The starting design is a 125-residue nanobody that rests its CDR2 on a sheet of the flagellar assembly factor FliW from Ignavibacteria, while its CDR3 pairs with a target strand. Binding has not been measured: every structure and outcome here is a computed prediction.

Target: MSDIKEIKFNLIKVTTEQFAALDIPTEDQKIVFNSSFKFGLSFEEKRIGVFTNFSYLTDKMPFLLLESGCHFTIEEDYWDKISNKETKSALLPKGFVSHLLMLSVGTARGILHAKTENTPYNEFIIPLINVTEAVKADIELSDNREIK

Starting binder: DVQLVESGGGSVQAGGSLRLSCAASGKTSSLFLMGWFRQAPGKEREGVAAGYRRFGNTYYADSVKGRFTVSLDNAENTVYLQMNSLKPEDTALYYCAALPKDALIPSGSSKYPYWGQGTQVTVSS

Predicted complex (target, then binder):
Amino acid sequence: MSDIKEIKFNLIKVTTEQFAALDIPTEDQKIVFNSSFKFGLSFEEKRIGVFTNFSYLTDKMPFLLLESGCHFTIEEDYWDKISNKETKSALLPKGFVSHLLMLSVGTARGILHAKTENTPYNEFIIPLINVTEAVKADIELSDNREIK
Amino acid sequence: DVQLVESGGGSVQAGGSLRLSCAASGKTSSLFLMGWFRQAPGKEREGVAAGYRRFGNTYYADSVKGRFTVSLDNAENTVYLQMNSLKPEDTALYYCAALPKDALIPSGSSKYPYWGQGTQVTVSS
């Protein structure tokens, strides 16, 4: 199993895909945090996109939403080892995917802070995410135009 | 700008079903969350269900979970609300609402920026 530090990559783009802040619930209302993650591949550009969606809900309806994307390039030597040109796909080791996700969660936390600074929403912090629980296996990605 | 038009309201007996539609027109590529709210006479408007376009996430009020299903047709810019096992307490004016990509609502405002005119749903016992 290759060590994650042997994979050379760069963060080249950060996007805010969605941000919304609606009425904060009252002190009596229960607040639920929800997270979901998506990965995308641009085969031609040798890019991996990591999209994180975080939401805070009350009564099962969202009142604070953030989706952000981190876009990474993979250096040629490693790309050639993990990619399949016939299927336009790449097989990513779980340790590498976990690392990209951890960086992307941290980025989202910073974005949420900046978007909510000087508002009552600034008290909502994206919690630490157990990326090992979120990413349990190697991931095969097929070409996905959404990250271009 | 964006315009939302609801349809599909009507009267039905308890236990029945209705399907609401909301068609969006105008600058719809900016819309990321579309959903349904309702307001019964003398009550505050409440969220019912919503769909998030990118991840397919859906959200439901506890009072309707398991009975109502929200779905989006991104090609037609339309959100649907399938309402099954309807109860008299579901009687309300149902509104479609939509939220753009970057909707920081000013402090003290609970309004989605885009609303339809509403469609009446009446459930008799």

Numbering is sequential along each chain and follows no antibody scheme. Binder Y52, F55 and Y59 cover the sheet, and binder R54 forms salt bridges with target E17 and E67. Binder K101, A103 and I105 make backbone hydrogen bonds along target Q18 to A21. Each step alters the best design so far, called the template.

Q: In which direction do A103I, I105V and Y112R shift affinity for the target?

A: Downward; predicted affinity drops. In the template, binder A103 and I105 pair with the target strand, while I105 and Y112 lie against target L22. The variant has no reliable placement. Crowding the strand or putting a charge beside leucine could be responsible, but the changes cannot be separated.

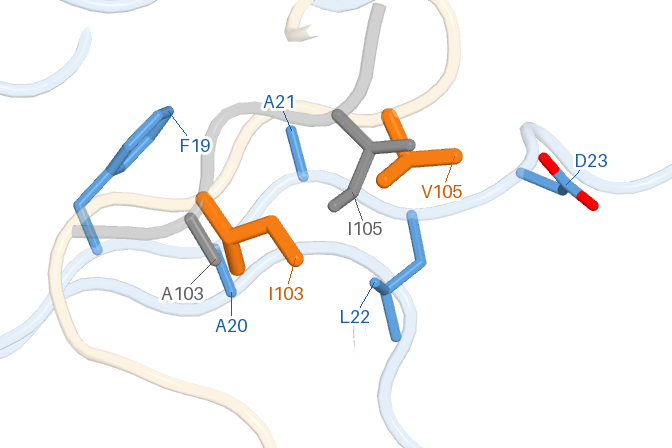
I105V and A103I beside target F19 to D23, with old side chains gray, new ones orange and target residues blue. These views use one predicted model apiece and draw its polar contacts as dashes; some don't hold up in repeat predictions, and the text doesn't count them.

Q: How is the thermodynamic favourability of binding affected by L33Y, Y59F and K101I?

A: It is predicted to go down. Binder L33 originally grazes target P62 and L65, binder Y59 covers target L57 and P62, and binder K101 bonds to the strand. With the new pose uncertain, contacts cannot identify the cause.

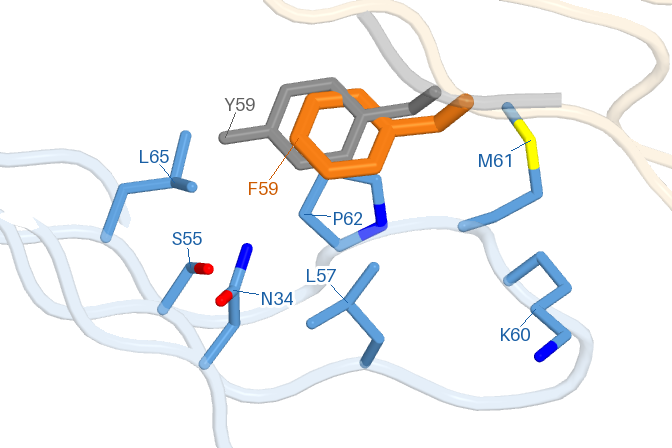
Y59F near target L57, M61 and P62.

Q: Would you expect L99V to destabilise the complex?

A: No, the complex is predicted to be stabilised. This CDR3 side chain switches from target A20 to L22. Binder L33, Y52 and L104 gain contact with target P62, L65 and Y121 respectively, although Y52 loses its hydrogen bond to target N53. The shorter hydrophobic residue may let the loops settle closer. L99V enters the template.

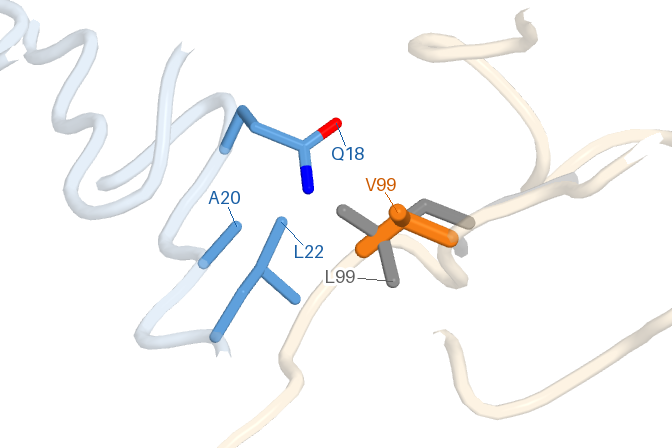
L99V with target Q18, A20 and L22.

Q: Which way do Y52A, P100S and P106N move affinity?

A: Sharply downward in the prediction. Binder Y52 normally contacts target Q18, N53, L65 and E67. In CDR3, the P100 backbone bonds to target Q18, while P106 has no steady partner. No dependable pose remains, perhaps because the aromatic ring is gone or the loop is looser.

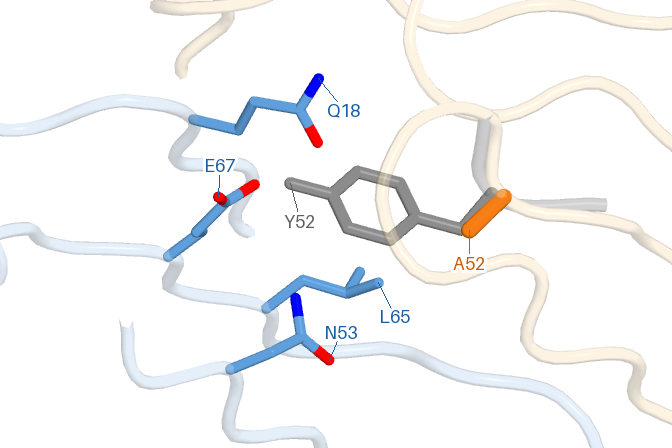
Y52A among target Q18, N53, L65 and E67.

Q: What do P106E and S110Q do to the favourability of binding?

A: It is computed to rise greatly. Both new CDR3 residues only brush the target, E106 at target I24 and T119 and Q110 at target L22. Target D23 gives up hydrogen bonds to binder S109 and S110 for a salt bridge with binder K111, and binder L104 reaches target T119. The benefit may therefore come from repositioning the loop. Both changes join the template.

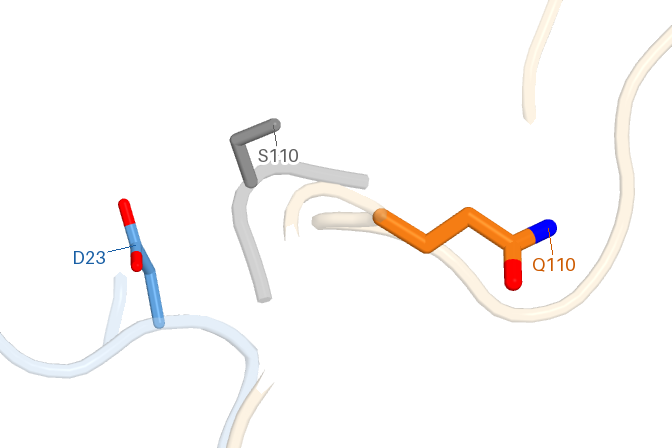
S110Q beside target D23.

Q: Should K101N and Q110S destabilise the complex?

A: Yes, the modelled complex is strongly destabilised. Binder N101 touches target Q18 but lacks K101's backbone bonds to target Q18 and F19, and binder S110 makes no lasting contact. The salt bridge to target D23 also disappears, suggesting a looser hold at two points along CDR3.

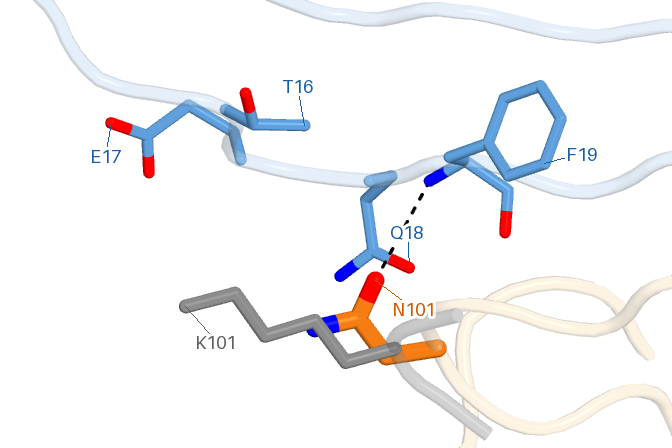
K101N alongside target T16 to F19.

Q: In which direction do D102G and Q110S shift affinity?

A: Downward; predicted affinity falls steeply. Glycine removes binder D102's salt bridge with target K115, and serine replaces a glutamine that skims target L22. The variant cannot be placed with confidence, and neither change can be blamed alone.

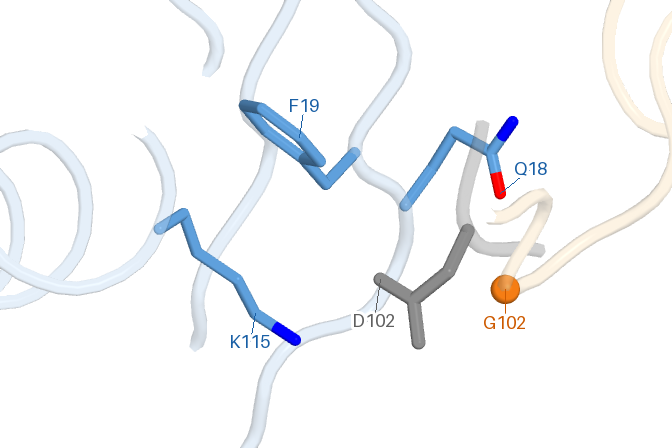
D102G with target Q18, F19 and K115.

Q: How does Y59N affect the favourability of binding?

A: It is expected to go far down. Binder Y59 lies against target L57 and P62, and with asparagine there is no trustworthy pose. A short polar amide probably cannot cover this hydrophobic patch as an aromatic ring does.

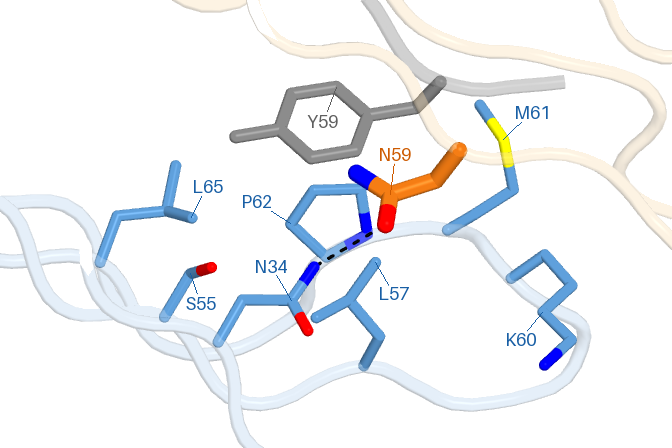
Y59N near target L57, M61 and P62.

Q: Would you expect R54G and D102G to destabilise the complex?

A: Yes, the predicted destabilisation is large. Salt bridges to target E17, E67 and K115 vanish, and the glycines make only glancing contact. Binder P100 and K101 also lose their backbone bonds to the strand. New packing by binder F32, L33 and F37 apparently does not compensate.

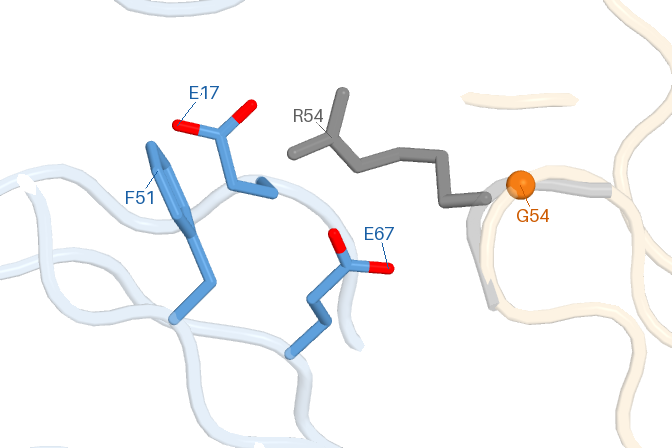
R54G with target E17, F51 and E67.

Q: Which way do Y52S, F55S and V99W move affinity?

A: Far downward, by the prediction. Serines replace two rings on the sheet, including binder F55, which spans target S36, F37, K38, F51, N53 and E67. Tryptophan adds bulk where binder V99 meets target L22. Either lost packing or crowding could explain why no convincing pose emerges.

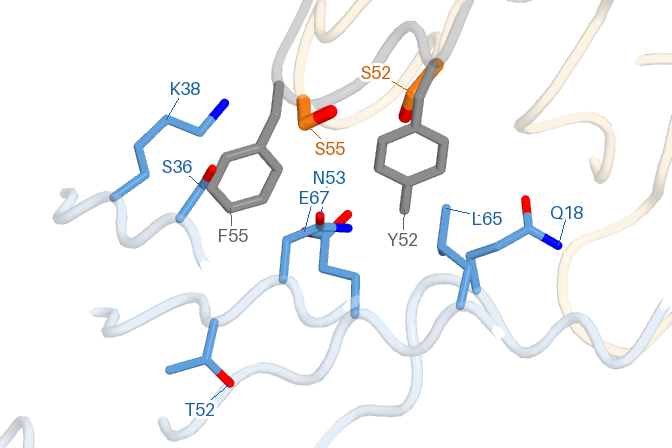
F55S and Y52S laid onto the template's pose, near target S36, K38, N53 and E67.

Q: How is the favourability of binding affected by K101N alone?

A: It is computed to go down. Lysine bonds through its backbone, whereas asparagine uses its side chain to bond to the backbone of target E17 and F19, and rests on target Q18. Some neighbouring contacts form, but binder Y52 and L104 lose packing against target E67 and F19 respectively. In this template the exchange seems unfavourable.

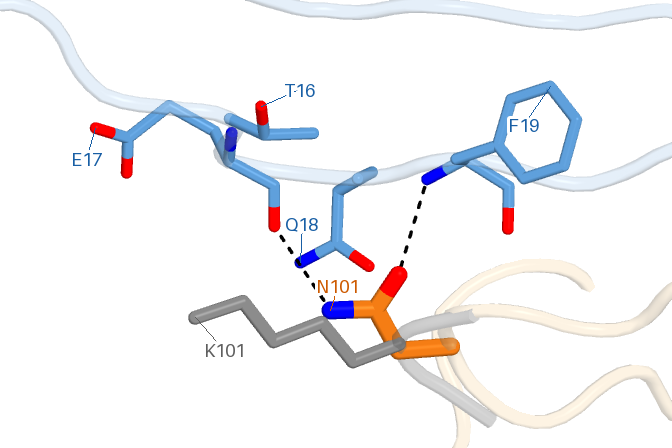
K101N beside target E17, Q18 and F19.

Q: Should F55A and D102V destabilise the complex?

A: Yes, severe destabilisation is predicted. The binder gives up F55's broad contact with the sheet and the charge that pairs with target K115. Its position becomes uncertain, and both losses plausibly contribute.

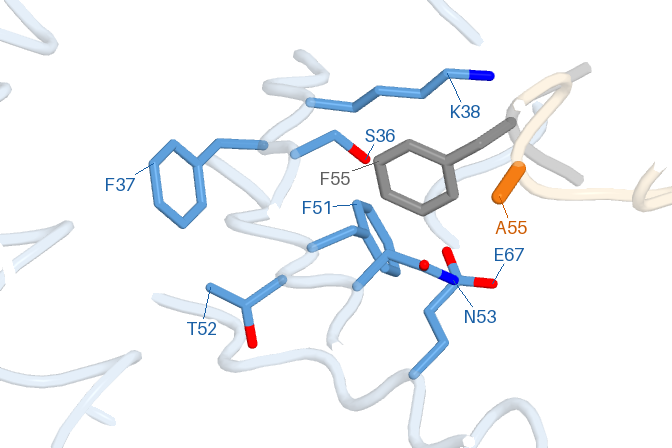
F55A among target S36, K38, F51 and N53.

Q: In which direction do K101N and D102G shift affinity?

A: Neither; predicted affinity is about unchanged, and the template stays. Binder N101 again bonds to the strand, while G102 trades the salt bridge to target K115 for a backbone bond with target F19. Binder F32 settles over target Q18 to A20, though binder Y52 and R54 lose some contacts. Glycine offsets the cost of K101N alone, perhaps by letting the loop adjust.

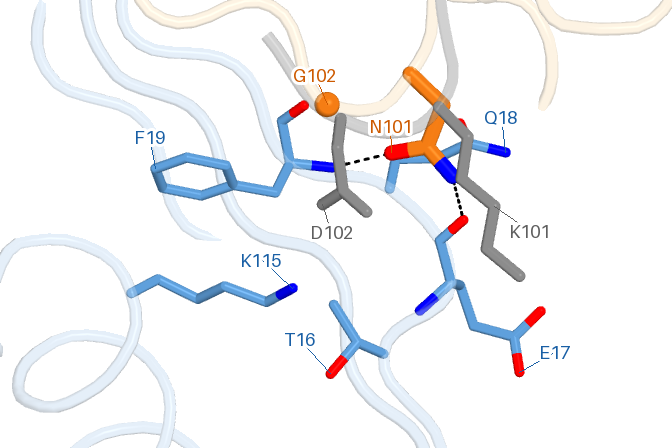
K101N and D102G with target T16 to F19 and K115.

Q: What do R54G, K101N and Q110S do to the favourability of binding?

A: It is predicted to go up. Binder G54 lacks arginine's salt bridges and only grazes target K38, while S110 skims target L22 as glutamine does. Binder N101 bonds to the backbone of target E17 and F19, and binder F32 covers target Q18 to A20, although binder P100 and A103 each lose a backbone bond.

Since K101N with Q110S fares far worse, R54G makes the difference in this combination. Arginine may compete with N101 around target E17, which would also fit R54G failing alongside D102G while K101 remains. All three changes enter the template.

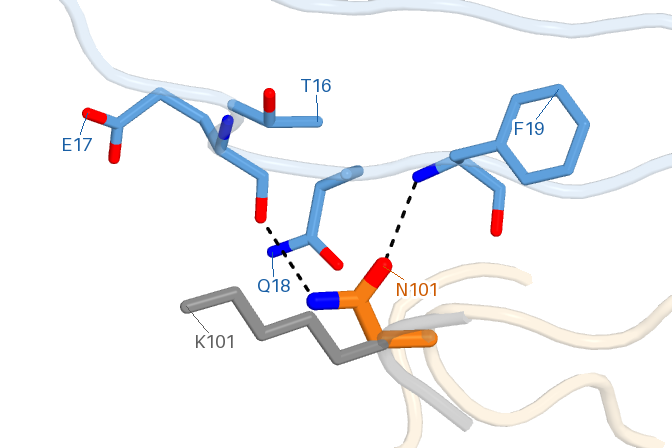
K101N next to target T16, E17, Q18 and F19.

Q: Would you expect G54I to destabilise the complex?

A: Yes, the modelled complex is much less stable. Binder G54 sits lightly by target K38, and isoleucine leaves no reliable pose. A branched hydrophobic residue may strain the CDR2 turn or suit these charged surroundings less well than glycine or flexible arginine.

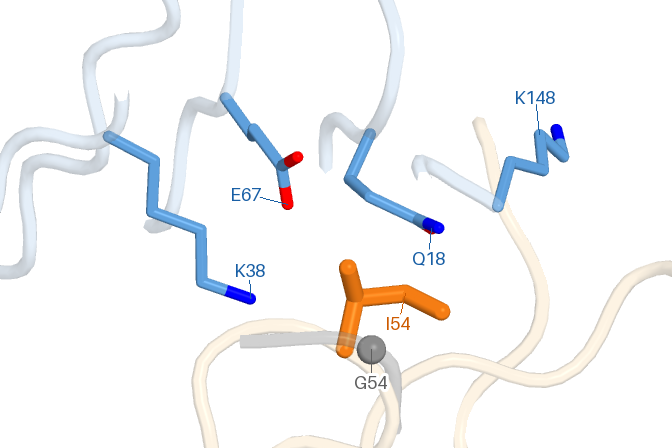
G54I near target Q18, K38, E67 and K148.

The best design carries R54G, L99V, K101N and P106E, with S110 restored. Its interface is modelled with confidence, and its predicted binding is far better than that of the start.

Final binder: DVQLVESGGGSVQAGGSLRLSCAASGKTSSLFLMGWFRQAPGKEREGVAAGYRGFGNTYYADSVKGRFTVSLDNAENTVYLQMNSLKPEDTALYYCAAVPNDALIESGSSKYPYWGQGTQVTVSS

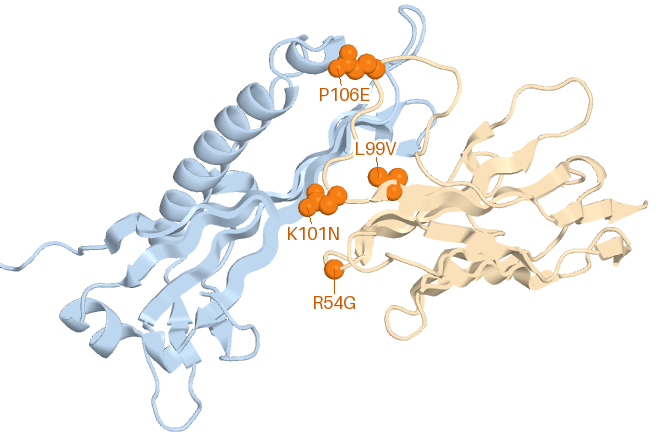
The final complex, with the target pale blue, the binder pale orange and side chains that differ from the start as orange spheres.

The predictions favour aromatic residues at binder 52, 55 and 59, covering the target sheet around F51, N53, L57 and P62, though only 59 is tested alone. They also favour backbone pairing of binder 102, 103 and 105 with target F19 and A21, a compact hydrophobic residue at binder 99, and I105 and Y112 beside it against target L22. Binder D62, D102 and K111 supply salt bridges to target K60, K115 and D23 respectively.

Asparagine at binder 101 is favoured in company with G54, and glutamate at 106 belongs to the best combination without being isolated. Avoid shrinking the aromatic residues or placing isoleucine at 54, be wary of bulk at 99 and 103, and judge changes at 54, 101 and 102 together, because their predicted effects depend on one another.